The starting design was a 115-residue nanobody, modelled against the side of a group of helices in a tetratricopeptide repeat protein from Nitrospira sp. (the sequence may be one domain of it). All structures were computed, and each verdict on binding is a prediction drawn from the modelled interface, not a measurement.

Target: MTIKNGDAPDNISCVNRLTIQDCLERLRQLTDTLALCPTDIITRCELAALLERLGQHEEALANWNAALSSQPNNLMAREGSARCRQWMGRSLQFPS

Starting nanobody: QVQLQESGGGLVQPGGSLRLSCAASGSTSSIFLMGWYRQPPGKQREWVATIFSTGSEGYADSVKGRFAISRDNAKNTVYLQMNDLKPEDTAVYYCNAITASGTSWGQGTQVTVSS

The two are predicted to dock like this:
Amino acid sequence: MTIKNGDAPDNISCVNRLTIQDCLERLRQLTDTLALCPTDIITRCELAALLERLGQHEEALANWNAALSSQPNNLMAREGSARCRQWMGRSLQFPS
Amino acid sequence: QVQLQESGGGLVQPGGSLRLSCAASGSTSSIFLMGWYRQPPGKQREWVATIFSTGSEGYADSVKGRFAISRDNAKNTVYLQMNDLKPEDTAVYYCNAITASGTSWGQGTQVTVSS
Repeated sequence: MTIKNGDAPDNISCVNRLTIQDCLERLRQLTDTLALCPTDIITRCELAALLERLGQHEEALANWNAALSSQPNNLMAREGSARCRQWMGRSLQFPS
Repeated sequence: QVQLQESGGGLVQPGGSLRLSCAASGSTSSIFLMGWYRQPPGKQREWVATIFSTGSEGYADSVKGRFAISRDNAKNTVYLQMNDLKPEDTAVYYCNAITASGTSWGQGTQVTVSS
């Protein structure tokens, strides 16, 4: 129980097999790779998927959409974008 | 690029408190998260605490209940409130940011807890 979140779904699902520290280290590796190679679609999708698993749906959506800007027919990115939009739609059911 | 500037380190007695600050500048809207790591003397750097852009917080077990991370959005600054400090908390503390375009690290600030 290493992440506090007042109203979001459980953000620690990856902790069951990995520590939060392992997830943070992977995030760093992925973003460093993208700094060198911004159009690396595989790495972009891995980053988006990891952010989604960590409950960071707005950031995940931005990265799924970045992948789609480069490769519009990428199935993983299209599915990821749709999932994140659905989740964000549920959050907007209480607009205030 | 994001630039990070730490401050607030120093010498404190056991049981004391310090508050570290990390001011972010540059492309701060692209930050996914900010956090603190520390490197004790002669040991590898270890994670301390993280705050995500959504406000979610995470802590290493060794600091839970004693340390609190927070963010001042108006100042693009992240804080680490360290209470009930112990000699094993002695380390160089580093601020870290993970952004869409890579990671950034501060230069570090020394915290020494000594009786």

Residues are numbered sequentially along each chain, without an antibody numbering scheme. In CDR1, the binder's Phe32 lay against target Thr31, Leu47, Leu51 and Glu59. From the framework, Trp47 covered target Ile20, Gln21 and Leu24, while Tyr37 hydrogen-bonded to target Arg28. In CDR2, Thr50 met target Leu24, Phe52 and Thr54 met target Gln56, and Ser53 hydrogen-bonded to target Glu59. Binder Glu57 and Tyr59 made backbone hydrogen bonds with target Lys4 and Thr2, respectively. In CDR3, Ile98 and Thr103 rested along the target helix containing Leu27, Arg28, Thr31 and Asp32.

## Candidate 1: CDR1 and CDR2

F32L/G55L/S56P gave a poorer predicted binder than the starting design. The candidate could not be placed reliably on the target. It shrank the binder's Phe32, which had lain against target Leu47 and Leu51, and changed two CDR2 residues with little contact. Losing a glycine and adding a proline may have constrained that loop, but the three effects could not be separated.

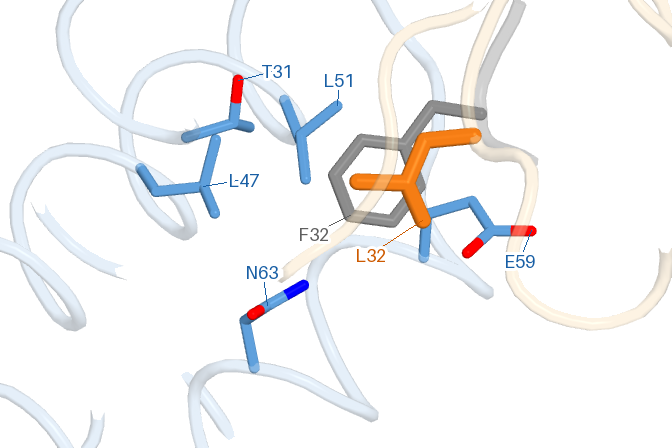
F32L near target Thr31, Leu47, Leu51 and Glu59, with the variant laid onto the earlier pose (old side chain gray, new one orange, target residues blue). Each close-up shows one of several predicted models, with close polar atoms joined by dashes; the description keeps to bonds found in a majority of the models.

## Candidate 2: positions 52 and 53

With F52T/S53Y, the nanobody was a poorer predicted binder, and its pose became uncertain. Threonine offered less surface than the phenylalanine that had leaned on target Gln56, while tyrosine put a large ring where serine had hydrogen-bonded to target Glu59. Either could have been responsible.

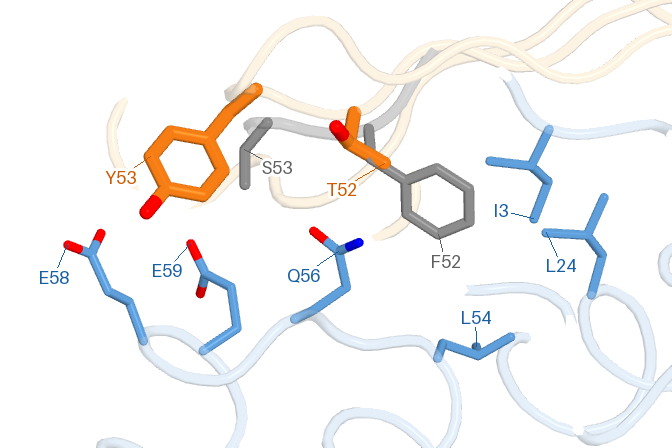
F52T/S53Y near target Gln56 and Glu59, with the variant laid onto the earlier pose.

## Candidate 3: positions 56 and 99

S56H/T99S left predicted binding about the same. The new histidine reached target Thr31 and hydrogen-bonded to target Glu59, whereas Ser99 gave up threonine's faint contact with target Thr31. The nanobody also moved, separating its Phe32 from target Leu51 and its Trp47 from target Ile20, and breaking Tyr37's hydrogen bond to target Arg28. Gains and losses apparently cancelled.

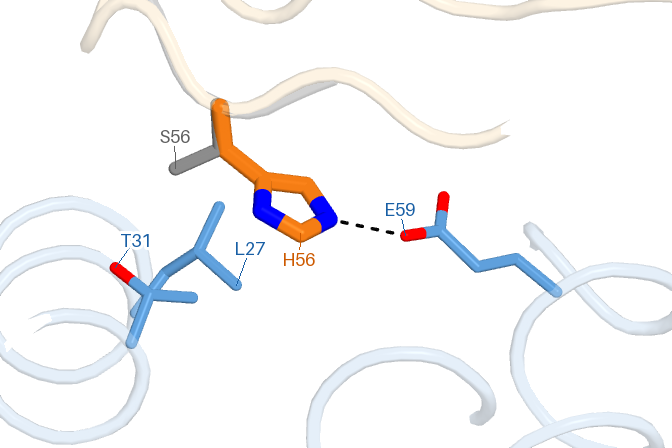
S56H near target Leu27, Thr31 and Glu59, with the old binder laid onto the new pose.

## Candidate 4: positions 54 and 99

T54N/T99M produced a better predicted binder and became the best design so far. Like the threonine before it, Asn54 lay against target Gln56 and hydrogen-bonded to it, while Met99 still only grazed target Thr31. An asparagine amide can both donate and accept hydrogen bonds, which suits a glutamine partner, but the unchanged contacts did not explain the gain. Both replacements were carried forward.

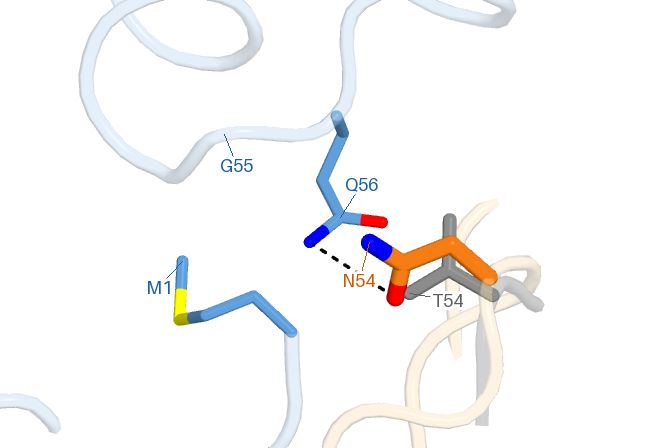
T54N beside target Gly55 and Gln56.

## Candidate 5: positions 56 and 102

The S56K/G102S candidate was a much poorer predicted binder than the best design so far. No dependable pose emerged. Binder Ser56 had brushed target Ile3 and Gln56, and Gly102 had skimmed target Thr31 and Asp32. Either the long, charged lysine or a side chain in place of glycine might have disturbed these close approaches.

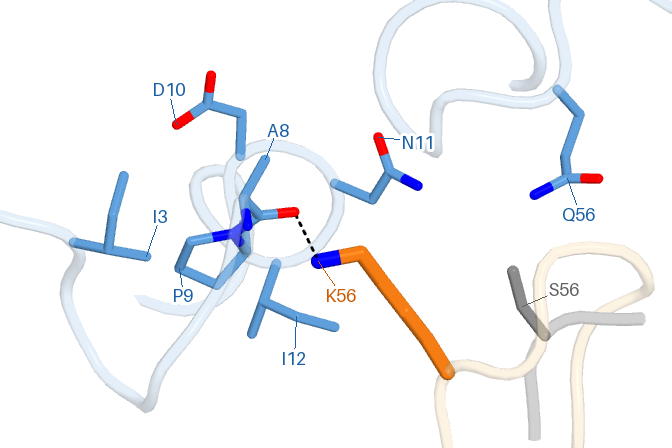
S56K near target Ile3, Asp10, Asn11 and Gln56.

## Candidate 6: positions 33 and 100

L33W/A100G also made a far poorer predicted binder, one whose position on the target was unresolved. The binder's Leu33 had rested on target Leu24, where tryptophan may have been too bulky. Its Ala100 had lightly touched target Thr31, Leu34, Arg44 and Asn63, and glycine could have loosened that part of CDR3.

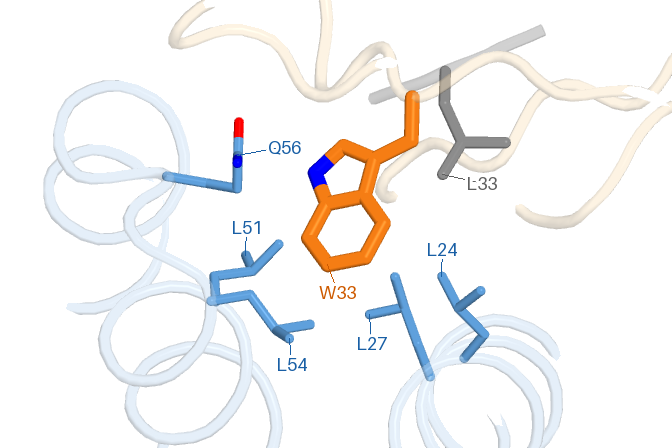
L33W among target Leu24, Leu27, Leu51 and Leu54.

## Candidate 7: isoleucine at 102

G102I alone yielded a much poorer predicted binder. The model no longer settled on an arrangement for the complex. Glycine had made only slight contact with target Thr31 and Asp32, so its value probably lay in letting CDR3 approach the helix, or in a backbone shape that branched isoleucine resists.

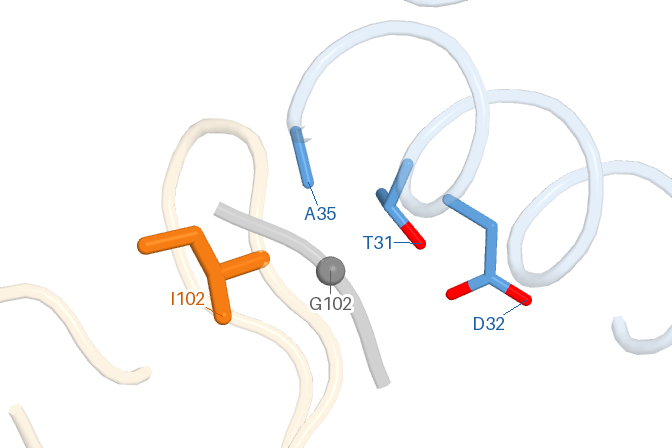
G102I beside target Thr31, Asp32 and Ala35.

## Candidate 8: positions 54, 59 and 103

N54Y/Y59D/T103I was a far poorer predicted binder and lacked a credible pose. It replaced the amide that had bonded to target Gln56 with a large ring, and made the residue lying on target Arg28 wholly nonpolar. The binder's Tyr59 no longer had a steady contact in the best design so far, making the other two replacements likelier suspects.

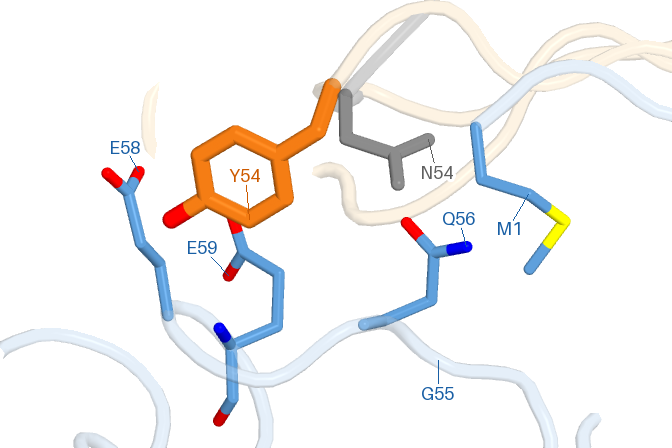
N54Y near target Gly55, Gln56 and Glu59, with the variant laid onto the earlier pose.

## Candidate 9: tyrosine at 102

G102Y resulted in a much poorer predicted binder. Again, the nanobody could not be positioned with confidence. An aromatic ring fared no better than isoleucine beside target Thr31 and Asp32, strengthening the inference that this position needed glycine's small size or backbone freedom.

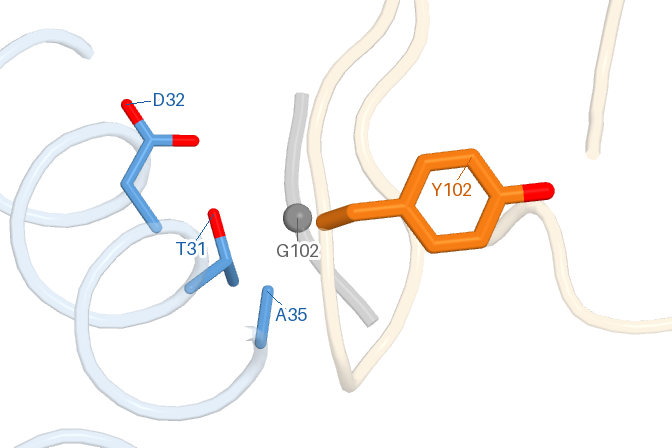
G102Y beside target Thr31, Asp32 and Ala35.

## Candidate 10: position 59

Y59E was neither a better nor a poorer predicted binder. Neither tyrosine nor glutamate at this CDR2 position kept up a contact with the target, which probably explains why so large a chemical change mattered so little. Tyrosine was retained.

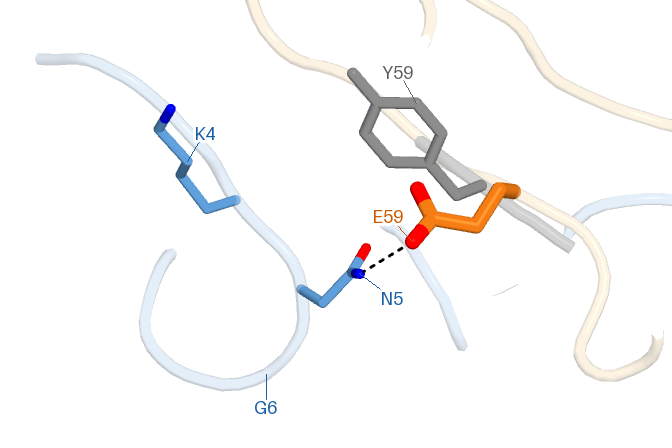
Y59E near target Lys4, Asn5 and Gly6.

## Candidate 11: lysine at 52

F52K made the nanobody a far poorer predicted binder. Its placement became unreliable once the ring against target Gln56 was gone. Lysine is long, but being flexible and charged, it probably could not replace a flat, nonpolar face.

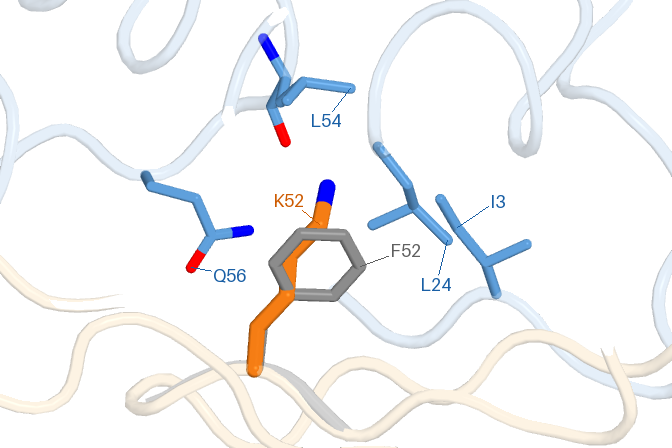
F52K near target Leu24, Leu54 and Gln56, with the variant laid onto the earlier pose.

## Candidate 12: serine at 52

F52S likewise gave a much poorer predicted binder, with no well-defined pose. Serine could in principle hydrogen-bond to target Gln56, but would cover little of it. Together, the threonine, lysine and serine results suggested that this site depended on phenylalanine's broad packing surface.

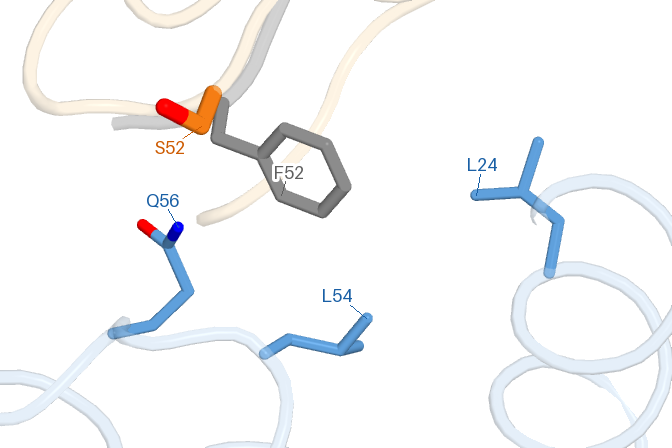
F52S near target Leu24, Leu54 and Gln56, with the variant laid onto the earlier pose.

## Candidate 13: positions 50 and 54

A far poorer predicted binder came from T50D/N54R. The modelled complex was too uncertain for new contacts to be read. Aspartate put a charge where threonine had lain on the nonpolar target Leu24, and arginine displaced the compact amide paired with target Gln56. Both were plausible liabilities.

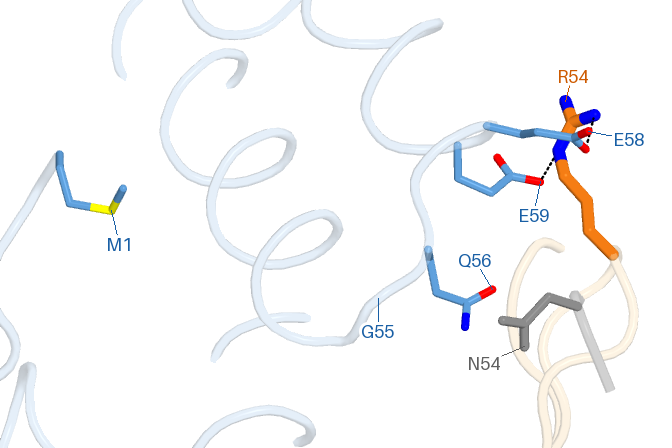
N54R near target Gly55, Gln56, Glu58 and Glu59.

## Candidate 14: positions 55, 98 and 103

G55A/I98F/T103I was a poorer predicted binder. Phe98 added target Leu27 to the earlier contact with Arg28, and Ile103 added target Thr31 to its own. Ala55, like glycine, made no lasting contact. However, the pose shifted, and binder Phe32 traded target Leu47 for Leu27. The larger CDR3 side chains may have pushed the nanobody into a less favorable fit, or alanine may have strained CDR2.

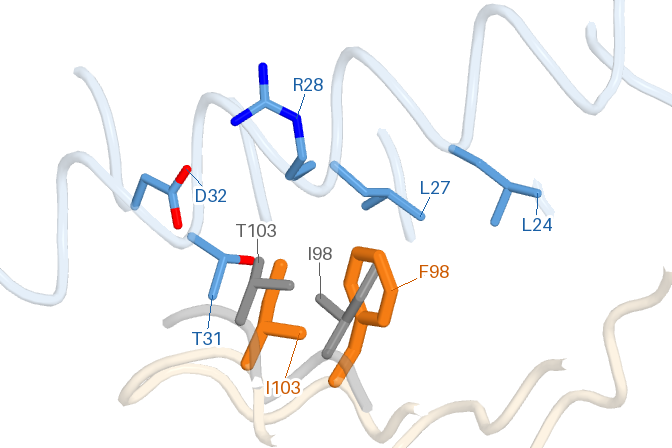
I98F/T103I beside target Leu27, Arg28, Thr31 and Asp32.

## Candidate 15: positions 32, 100 and 101

F32L/A100P/S101L produced a far better predicted binder and became the best design so far. Whereas Ser101 had only brushed target Ala35, Leu101 settled against target Leu34 and Pro38, a nonpolar patch well suited to it. Pro100 kept alanine's light contacts, added one with target Leu47 and may have stiffened the loop. Leu32 held on to target Leu51 and Glu59 but no longer packed against Thr31 or Leu47. As the pose adjusted, binder Ile98 came away from target Arg28.

The new CDR3 packing was a plausible source of the gain, although no replacement was tested alone. F32L had also appeared in candidate 1, so its company evidently mattered. All three were carried forward.

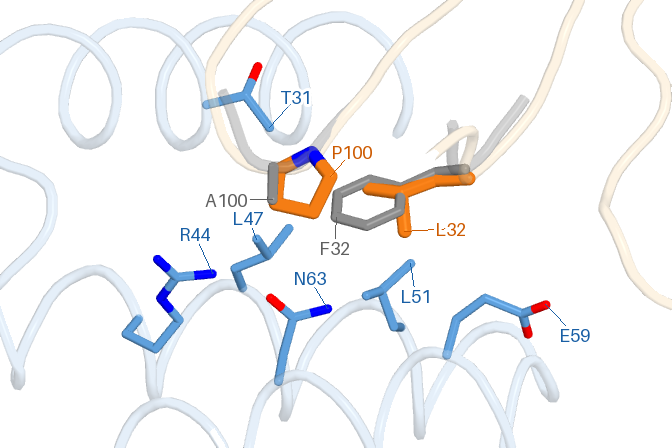
F32L/A100P near target Thr31, Arg44, Leu47, Leu51 and Glu59.

## Candidate 16: aspartate at 53

S53D turned the best design so far into a much poorer predicted binder. Serine had hydrogen-bonded to target Glu59. Aspartate still lay against that residue, but brought a negative charge close to both target Glu58 and Glu59. Repulsion was the likely cause, and renewed contact between binder Ile98 and target Arg28 did not compensate.

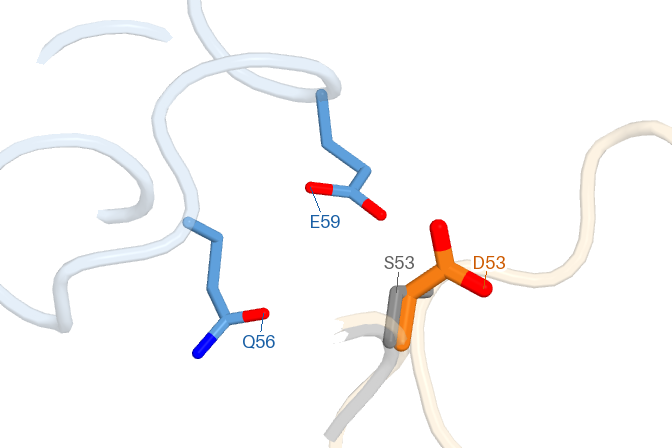
S53D beside target Gln56 and Glu59.

## Candidate 17: positions 57, 99 and 100

With E57I/M99S/P100A, the design was a poorer predicted binder. Ile57 lost glutamate's faint contacts with target Pro9 and Asp10, while Ser99 still grazed target Thr31. Ala100 drew away from target Leu34, Arg44, Leu47 and Asn63. In the shifted pose, binder Ile98 gained packing on target Leu27 and Arg28, and Thr103 a backbone hydrogen bond to target Asp32. Yet the unchanged Leu101 left target Leu34 and Pro38, suggesting that proline had helped hold it there.

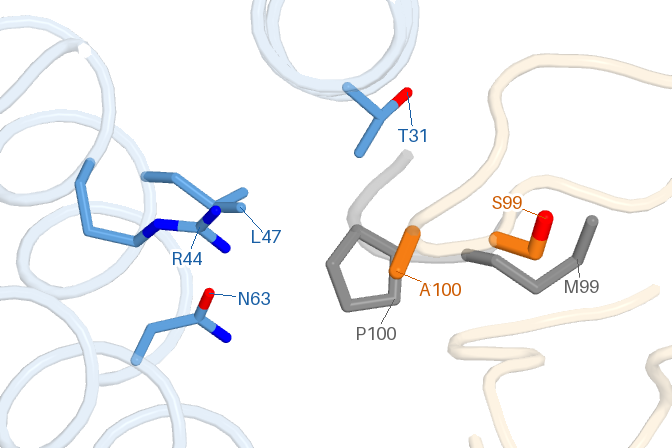
M99S/P100A near target Thr31, Arg44, Leu47 and Asn63.

## Candidate 18: glycine at 53

S53G gave a better predicted binder and was carried forward as the best design so far. Serine's contacts with target Glu59 disappeared, and the glycine backbone hydrogen-bonded to target Gln56 instead. Removing the side chain may have let CDR2 sit closer or turn more comfortably, consistent with the setbacks seen with aspartate and, in combination, tyrosine.

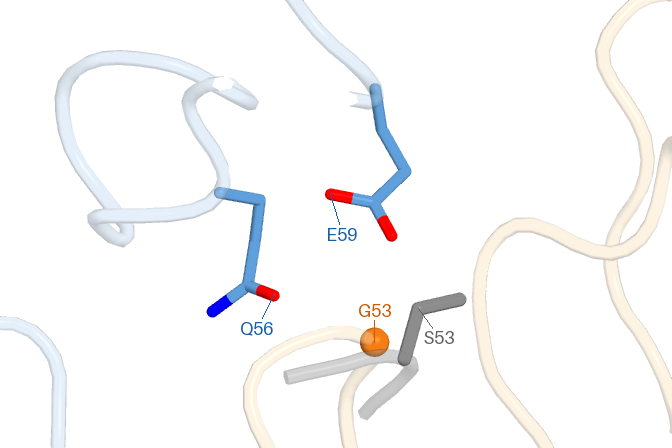
S53G beside target Gln56 and Glu59.

## Candidate 19: position 33

L33I made an equally good predicted binder, with no clear change either way. Isoleucine rested on target Leu24 just as leucine had, so the site appeared to accept either branched nonpolar side chain. Leucine was retained.

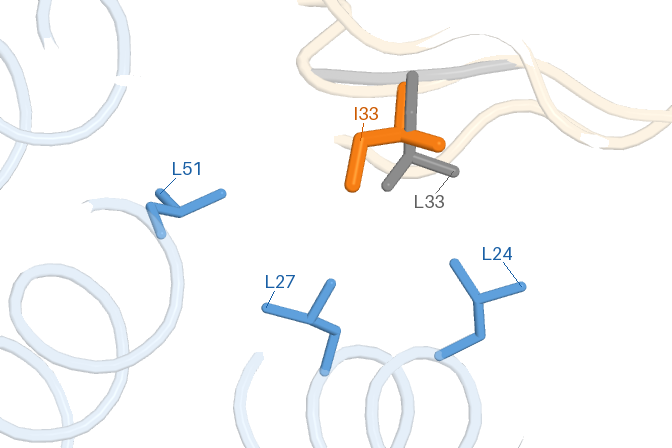
L33I among target Leu24, Leu27 and Leu51.

## What the target wants from a binder

The overall best was candidate 18, carrying F32L/S53G/T54N/T99M/A100P/S101L. It was a far better predicted binder than the starting design, and its interface was modelled with confidence.

Final nanobody: QVQLQESGGGLVQPGGSLRLSCAASGSTSSILLMGWYRQPPGKQREWVATIFGNGSEGYADSVKGRFAISRDNAKNTVYLQMNDLKPEDTAVYYCNAIMPLGTSWGQGTQVTVSS

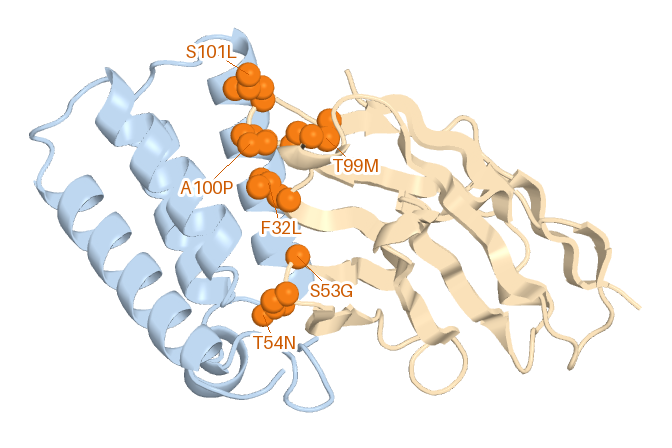
The whole final complex, with the target pale blue, the binder pale orange and side chains that differ from the start as orange spheres.

The predictions favored nonpolar cover for the target's helices. Binder Trp47, Thr50 and a leucine or isoleucine at 33 gathered around target Leu24, while Leu32 lay on target Leu51 and Glu59. In CDR3, Ile98 met target Thr31, Thr103 met target Arg28, and Leu101 reached target Leu34 and Pro38, probably supported by Pro100. Position 102 was best left as glycine, whose backbone hydrogen-bonded to that of target Thr31 in the final model.

Around target Gln56, the predictions favored a phenylalanine ring at binder position 52, glycine at 53 and a compact polar residue at 54. There, asparagine hydrogen-bonded both to Gln56 and to the backbone of target Gly55.

They argued against a small or charged residue at binder position 52, a side chain at 102, and negative charge at 53, next to target Glu58 and Glu59. Bulky residues at 33, 53 and 54 and a charge at 50 were also suspect, though tested only in combinations. Added contacts did not reliably improve predicted binding, particularly when a shift in pose gave up others.